User: Which surface of the nucleoside diphosphate kinase regulator from Hypericibacter does this 88-residue minibinder cover?

Target, possibly one domain of the protein: MGPIESPKPLPRIRIEKRDYEQLDLLVGSAAKHQNGEVLDYLVGELIRAEIVEDGGLPVSVVGMGSRVRFRDEGSGAVRIVTLVFPAEKSRHPDGVSILTPVGAALIGLSEGQSIAYRGADARTRRITVTRVWPRG

Starting binder: PSKEEMKELEKELRQGMLLLGYKIEKQIGNTPIGEEMVKQLRKNEKNKEKLLKVVKEVLKKLGKNPEKYKEIVEISKKLIKILEAMMQ

Structure prediction before any mutation:
């Protein structure tokens, strides 16, 4: 029998340049005031992402401001949220901040992609993006 | 460098700059020295010659205590090599 199996690969993600620039500023600013697993996770996602030029992000890819339907694979629960910067949360009743575990997991995913992340309760969760709507 | 090599170097520069800025903010961002370092990195991010000088200064200052600033020192060294390669 061959060597121990490698970890499952992470899905490739794409982030629009304007979102990347704002997220870079956000994580730097937030790092001064909070220690957090979420910030480290988000930085890792920003590092590995493919950066696409403004206007080049397909509508099926989650960007900042996207409305997103996704399924929690463990529970089967389906949620529809709007992915937002922290300052925008009060303007979006269904808003989920990028600085939350699920928010950081969603950025850059395409419809049909899945990702695992560690929830606020320290449990590993897996979600699948089933639909993305462009920001209206 | 070739067009393909330059594209890879630009990607590595982006990744390294994000990480360097984040680690400085996290470890010493609430200090005058850390605030100034981040300010200079952002101010000069589009001028490779000036950026190289800023990263070298970060390494010079924090490299006096390399155990304390291990990650920042390691990232800084990588960035210097990347920037020097881009300017060849």
């Amino acid at each position: 029998m061959g060597p121990i199996e490698s970890p499952k690969p992470l899905p490739r993600i794409r982030i629009e340049k304007r979102d990347y620039e704002q997220l870079d500023l956000l994580v730097g600013s937030a790092a001064k005031h909070q220690n957090g697993e979420v910030l480290d996770y988000l930085v890792g996602e920003l590092i590995r992402a493919e950066i696409v030029e403004d206007g080049g992000l397909p509508v099926s890819v989650v960007g900042m401001g996207s409305r997103v339907r996704f399924r929690d694979e463990g529970s089967g629960a389906v949620r529809i949220v709007t992915l937002v910067f922290p300052a925008e949360k009060s303007r979006h009743p269904d808003g989920v901040s990028i600085l939350t575990p699920v928010g950081a997991a969603l950025i850059g995913l395409s419809e049909g992609q899945s990702i695992a992340y560690r929830g606020a309760d320290a449990r590993t969760r897996r979600i699948t993006v089933t639909r993305v709507w462009p920001r209206g | 460098p070739s067009k393909e090599e330059m594209k890879e170097l630009e990607k590595e520069l982006r990744q390294g700059m994000l990480l360097l800025g984040y680690k400085i903010e996290k470890q010493i961002g609430n200090t005058p020295i850390g605030e100034e370092m981040v300010k200079q990195l952002r101010k000069n991010e589009k001028n490779k010659e000036k950026l190289l000088k800023v990263v070298k200064e970060v390494l010079k200052k924090l490299g006096k205590n390399p155990e304390k600033y291990k990650e920042i020192v390691e990232i800084s060294k990588k960035l210097i090599k990347i920037l020097e390669a881009m300017m060849q």

Advisor: It covers a mostly helical patch, where the target's hydrophobic Tyr20, Val27, Leu39, Val43, Leu46 and Ile47 lie alongside acidic Asp24 and Asp40 and basic Lys32. The binder meets it mainly through helix 1, with the following loop and helix 2 also touching. All structures and binding effects here are computed, with none measured in an assay. Each mutant is built on and compared with the parent, the best design so far.

User: Does lysine in place of the binder's Leu18 push affinity up or down?

Advisor: Far down, by prediction. In the parent, this helix 1 leucine nestles against the target's Tyr20, Asp24, Leu46 and Ile47. The mutant cannot be placed reliably, probably because burying a charge in that largely hydrophobic site is costly.

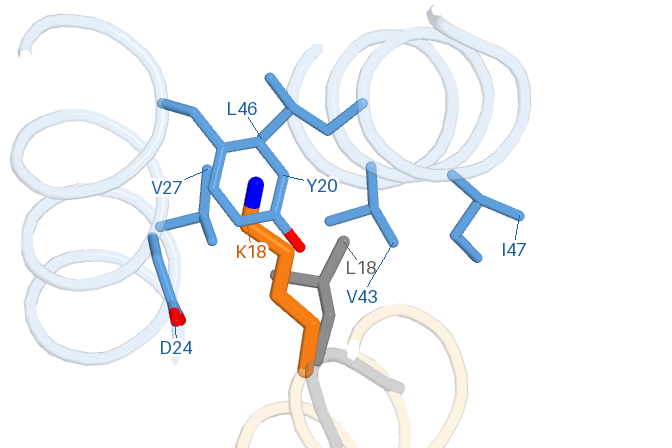
Lysine (orange) in place of Leu18 (gray), overlaid on the parent's pose, with target residues including Tyr20, Leu46 and Ile47 in blue. The close-ups each come from a single predicted structure, whose polar contacts are dashed; the text goes by what most predictions agree on, which may be fewer bonds.

User: Does the mutant with glutamate in place of Asn30 lose affinity?

Advisor: No, predicted affinity is about the same. Asn30, in the binder's loop, hydrogen-bonds to the backbone of target Lys32. Glutamate instead touches Lys32 and bonds to target His33, apparently an even trade. The parent stays.

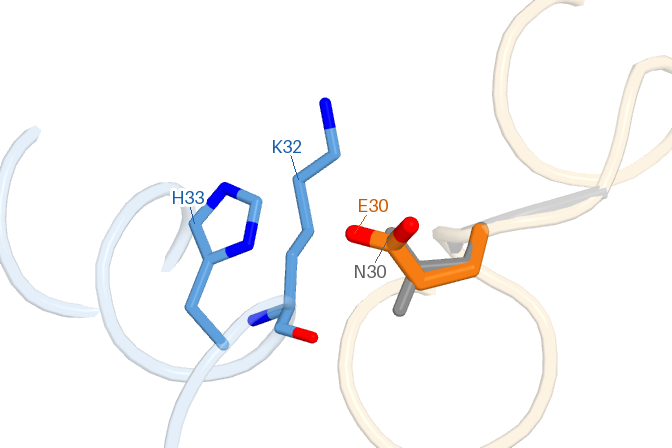
Glutamate in place of Asn30, beside target Lys32 and His33.

User: In the model, do phenylalanine in place of Tyr22 and lysine in place of Glu25 tighten or loosen the complex?

Advisor: They loosen the modelled complex greatly. On helix 1, Tyr22 lies against target Val27, Ala31, Leu39 and Val43 and hydrogen-bonds to Asp40, while Glu25 touches target Gly28. No dependable arrangement emerges for the mutant. Losing the tyrosine hydroxyl may matter, as may bringing lysine near target Lys32.

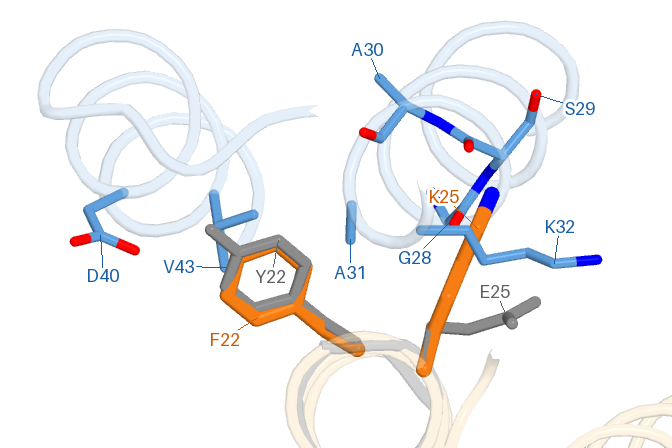
Phenylalanine in place of Tyr22 and lysine in place of Glu25, overlaid on the parent's pose near target Gly28, Lys32 and Asp40.

User: What is the expected effect of glutamine in place of Arg14 with isoleucine in place of Tyr22?

Advisor: Binding is expected to diminish sharply. Arg14, on helix 1, rests against target Tyr20 and Ile51 and hydrogen-bonds to Tyr20 and the backbone of Leu46, Ile47 and Ala49. The mutant's placement is uncertain. Glutamine lacks arginine's reach and isoleucine lacks tyrosine's ring and hydroxyl, so either could be responsible.

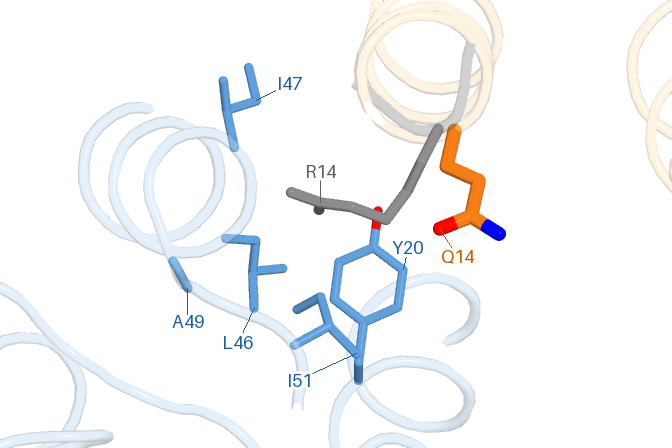
Glutamine in place of Arg14, overlaid on the parent's pose near target Tyr20, Leu46, Ile47 and Ala49.

User: With glutamate in place of Gln15 and methionine in place of Leu18, is the binder stronger or weaker?

Advisor: Much weaker, as predicted. Gln15, on helix 1, touches target Ile47 and hydrogen-bonds to its backbone; glutamate keeps only the touch. Methionine retains the leucine's partners except Ile47. The binder's Arg14 also loses its backbone bonds to target Leu46 and Ile47, suggesting that the pair unsettles this whole corner.

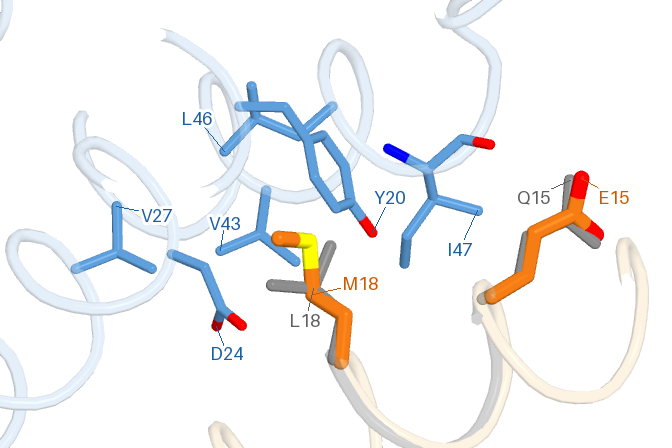
Glutamate in place of Gln15 and methionine in place of Leu18, near target Tyr20, Leu46 and Ile47.

User: Does the mutant with lysine in place of Arg14 bind less well than the parent?

Advisor: Yes, far less well in the prediction, with no trustworthy bound arrangement. The positive charge is conserved, so the likely loss is arginine's flat guanidinium group, which can span backbone oxygens that lysine's compact amine cannot reach together.

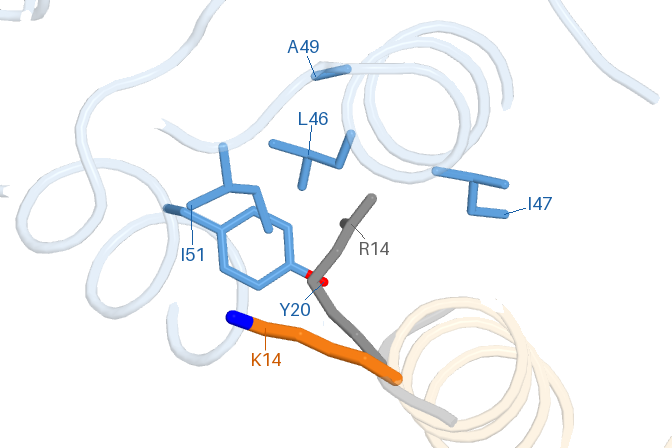
Lysine in place of Arg14, with target Tyr20, Leu46, Ile47, Ala49 and Ile51.

User: Do phenylalanine in place of Gln15 and valine in place of Tyr22 move affinity up or down?

Advisor: Steeply down, according to the model, which finds no convincing complex. Phenylalanine cannot supply glutamine's hydrogen bond to target Ile47, and valine is probably too short to cover tyrosine's site. Their separate effects are unresolved.

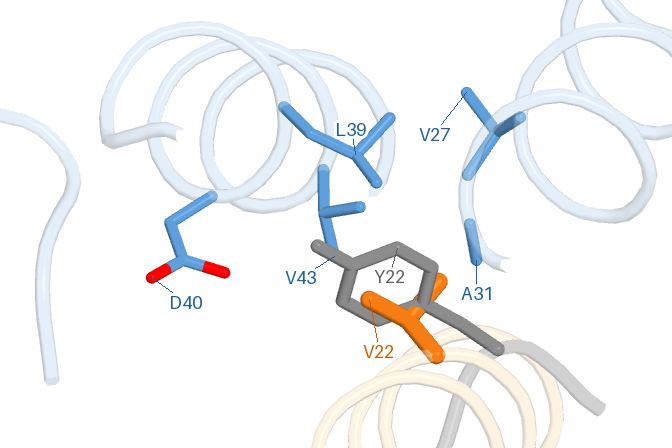
Valine in place of Tyr22, with target Val27, Ala31, Leu39, Asp40 and Val43.

User: Does leucine in place of Tyr22, alone, cost affinity?

Advisor: Yes, much of the predicted affinity is lost, and the binder's position becomes uncertain. Hydrophobicity alone seems insufficient here: leucine offers neither a broad ring for target Val27 and Val43 nor a hydroxyl for Asp40.

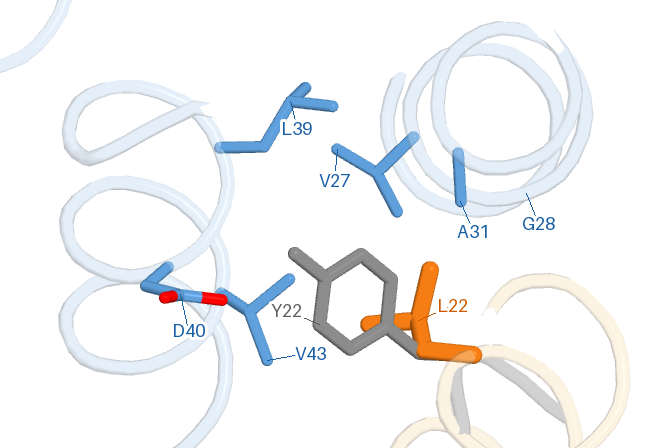
Leucine in place of Tyr22, overlaid on the parent's pose near target Val27, Asp40 and Val43.

User: Do threonine in place of Tyr22 and glutamate in place of Arg42 tighten or loosen the complex?

Advisor: They loosen the computed complex severely. Arg42, on helix 2, forms a salt bridge with target Asp24 and leans on Leu25. The mutant has no reliable placement, but glutamate could repel Asp24, while threonine would leave much of tyrosine's site empty.

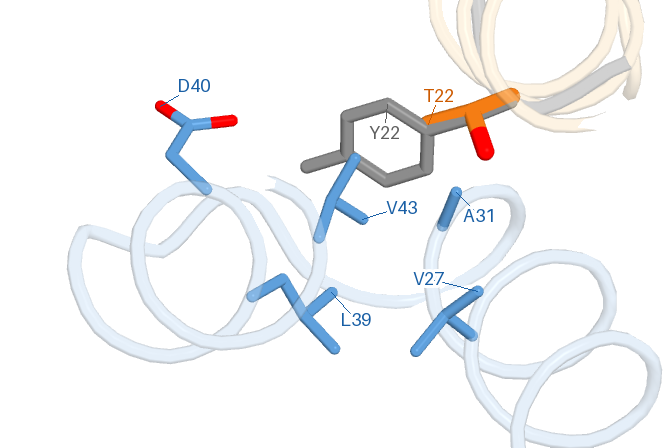
Threonine in place of Tyr22, overlaid on the parent's pose near target Val27, Leu39 and Asp40.

User: Briefly, what should asparagine in place of Arg42 do to binding?

Advisor: It is expected to diminish binding greatly. The short, neutral asparagine makes no lasting contact with the target. Since this mutation stands alone, arginine's reach to target Asp24 and Leu25 appears important in itself.

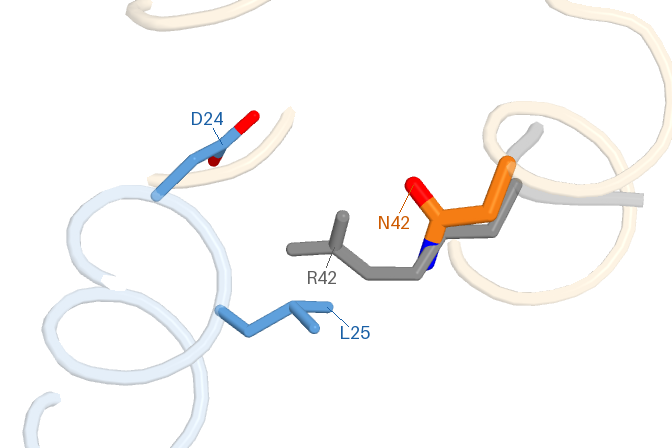
Asparagine in place of Arg42, with target Asp24 and Leu25.

User: Would you call the binder stronger or weaker with tryptophan in place of Tyr22?

Advisor: Far weaker, the model predicts, and it settles on no clear pose. Tryptophan is aromatic, but its larger ring may fit poorly, and its hydrogen-bond donor sits differently from the hydroxyl that meets target Asp40.

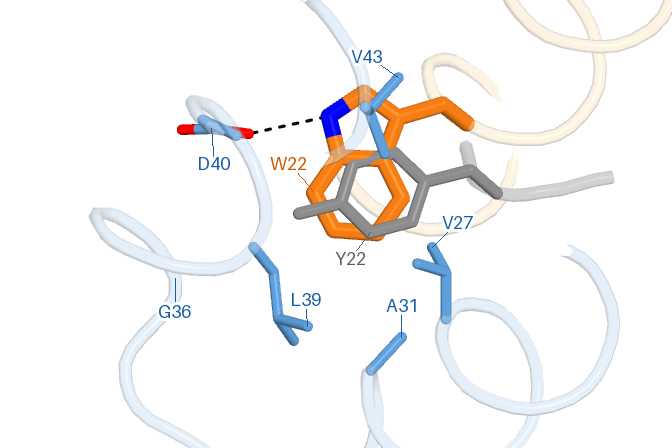
Tryptophan in place of Tyr22, near target Val27, Gly36, Leu39 and Asp40.

User: With threonine in place of Tyr22 and lysine in place of Arg42, does the mutant bind less well than the parent?

Advisor: Yes, predicted binding is much poorer. The binder adopts a different pose, in which neither new residue keeps a steady hold on the target. Retaining a positive charge at position 42 does not preserve the original interface in this pairing.

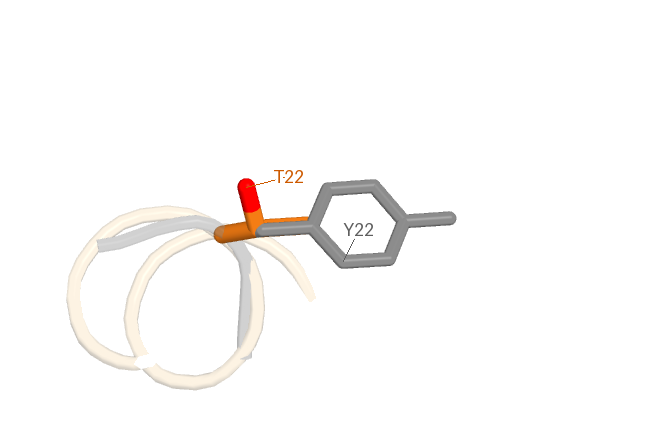
Threonine in place of Tyr22, with the parent overlaid on the mutant's pose.

User: Which way does affinity go with phenylalanine in place of both Leu18 and Leu19?

Advisor: Down a long way, by prediction. Phe18 keeps the leucine's partners and adds target Val43, while Phe19, next along helix 1, touches target Ile47 as Leu19 does. The binder's Arg42 loses contact with target Leu25. Crowding is possible, but these contacts do not readily explain so large a drop.

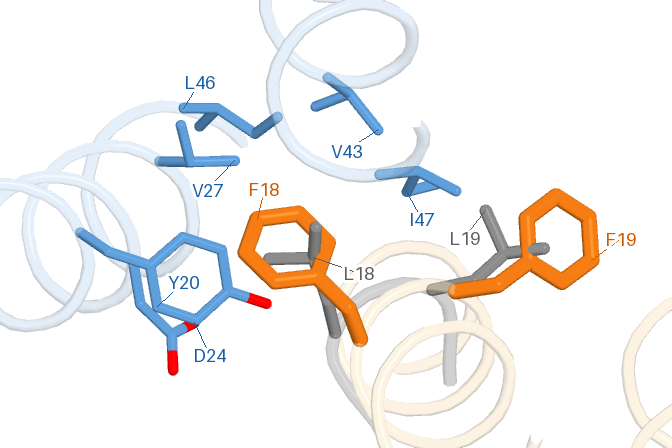
Phenylalanine in place of Leu18 and Leu19, near target Tyr20, Val43, Leu46 and Ile47.

User: Does the mutant with leucine in place of Met37 and proline in place of Lys70 lose affinity?

Advisor: No, it gains predicted affinity and becomes the parent, carrying both mutations forward. Neither position 37, on helix 2, nor 70, on helix 4, touches the target consistently before or after, so contacts do not explain the gain. An effect on the binder's own fold is conceivable, from either mutation or both.

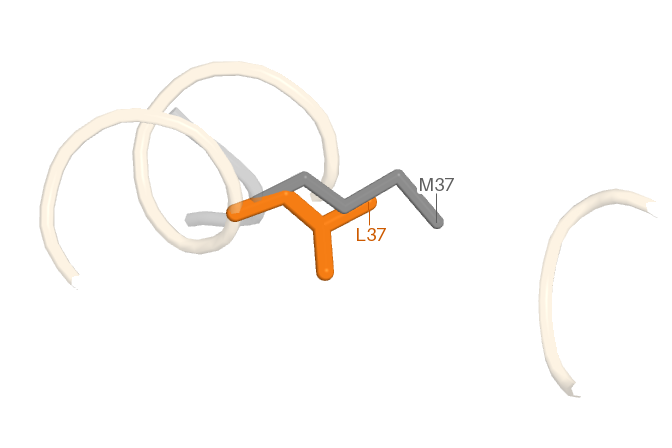
Leucine in place of Met37, with no target residue near enough to show.

User: Does asparagine in place of Glu25 tighten or loosen the modelled complex?

Advisor: It tightens the modelled complex, and this mutant becomes the parent. Before the mutation, Glu25 lies against target Gly28 and Lys32. Asparagine keeps both contacts and adds a hydrogen bond to the backbone of Gly28. Glycine leaves its backbone accessible, and an amide can donate a bond that glutamate cannot, which plausibly explains the gain.

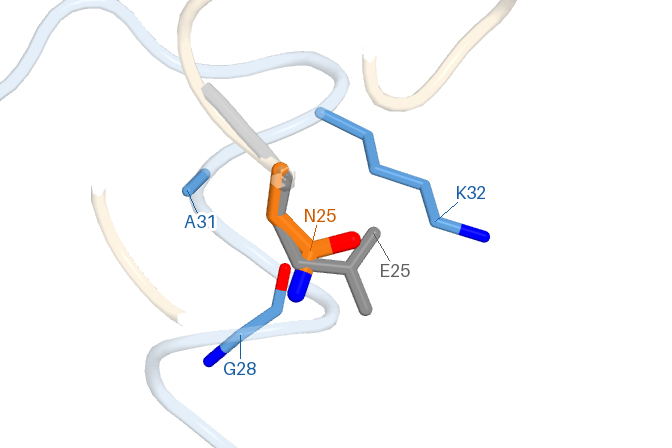
Asparagine in place of Glu25, with target Gly28, Ala31 and Lys32.

User: What effect is expected from arginine in place of Gln15?

Advisor: Essentially none is expected. Like glutamine, arginine touches target Ile47 and hydrogen-bonds to its backbone, suggesting that either donor serves. The parent keeps Gln15.

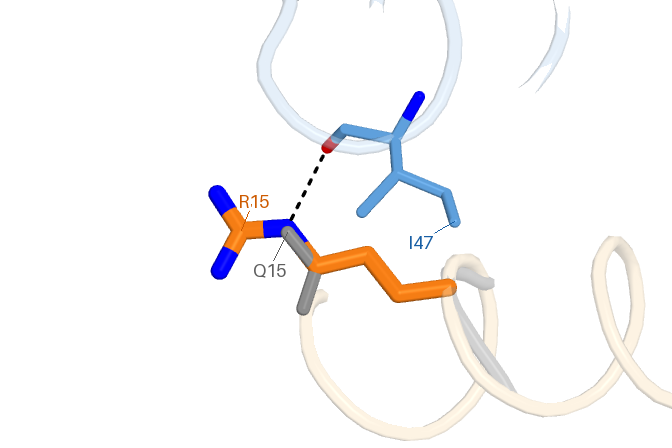
Arginine in place of Gln15, beside target Ile47.

User: Would arginine in place of Asn25 make a stronger or weaker binder?

Advisor: A much weaker one, by prediction. Arginine still touches target Gly28 but gives up the backbone bond and brings positive charge close to Lys32. Elsewhere, the binder's Tyr22 and Asn30 lose bonds to the backbones of target Asp40 and Lys32 respectively, and its Arg42 parts from target Leu25. Repulsion may be shifting the binder.

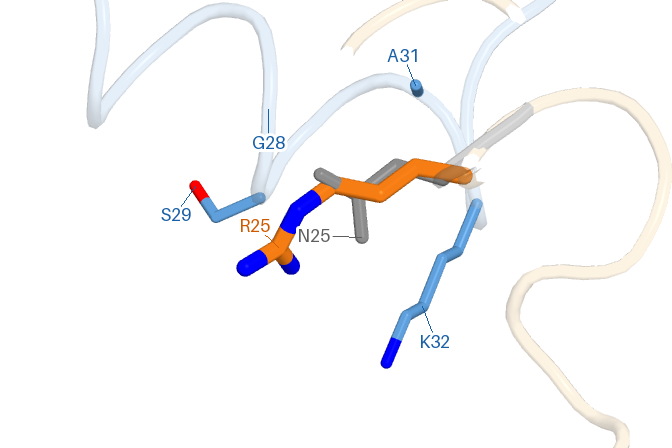
Arginine in place of Asn25, with target Gly28, Ser29, Ala31 and Lys32.

User: Which design comes out best overall?

Advisor: The one with asparagine in place of Glu25, leucine in place of Met37 and proline in place of Lys70. It is predicted to bind better than the starting design, and its interface is modelled with confidence.

Final binder: PSKEEMKELEKELRQGMLLLGYKINKQIGNTPIGEELVKQLRKNEKNKEKLLKVVKEVLKKLGKNPEKYPEIVEISKKLIKILEAMMQ

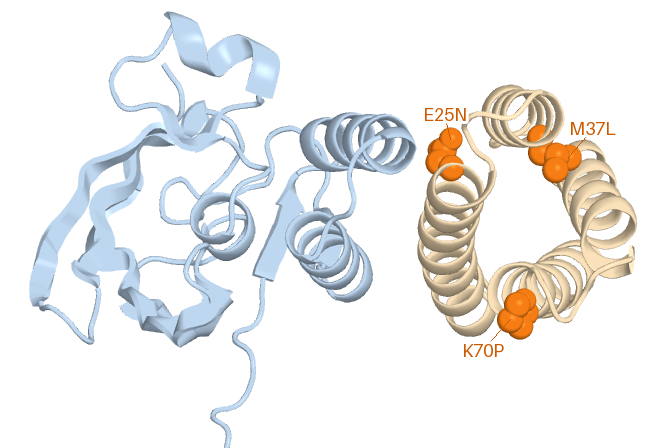
The whole final complex, with the target pale blue, the binder pale orange and side chains that differ from the start as orange spheres.

User: What does this target want from a binder?

Advisor: The predictions favor arginine at binder position 14 for the target backbone around Leu46 to Ala49, leucine at 18 for the hydrophobic patch by Tyr20, tyrosine at 22 to cover Val27 and Val43 while bonding to Asp40, and arginine at 42 for Asp24. They also favor a small amide at 25, facing target Gly28, and accept glutamine or arginine at 15 and asparagine or glutamate at 30. The binder's Leu37 and Pro70 are favored as a pair, away from the interface. Its Lys26 forms a salt bridge with target Asp40, though no mutant tests that.

The predictions argue against lysine at 14 or 18, a short neutral residue at 42, paired phenylalanines at 18 and 19, and positive charge at 25 near target Lys32. They also discourage replacing the binder's Tyr22, even with another aromatic residue.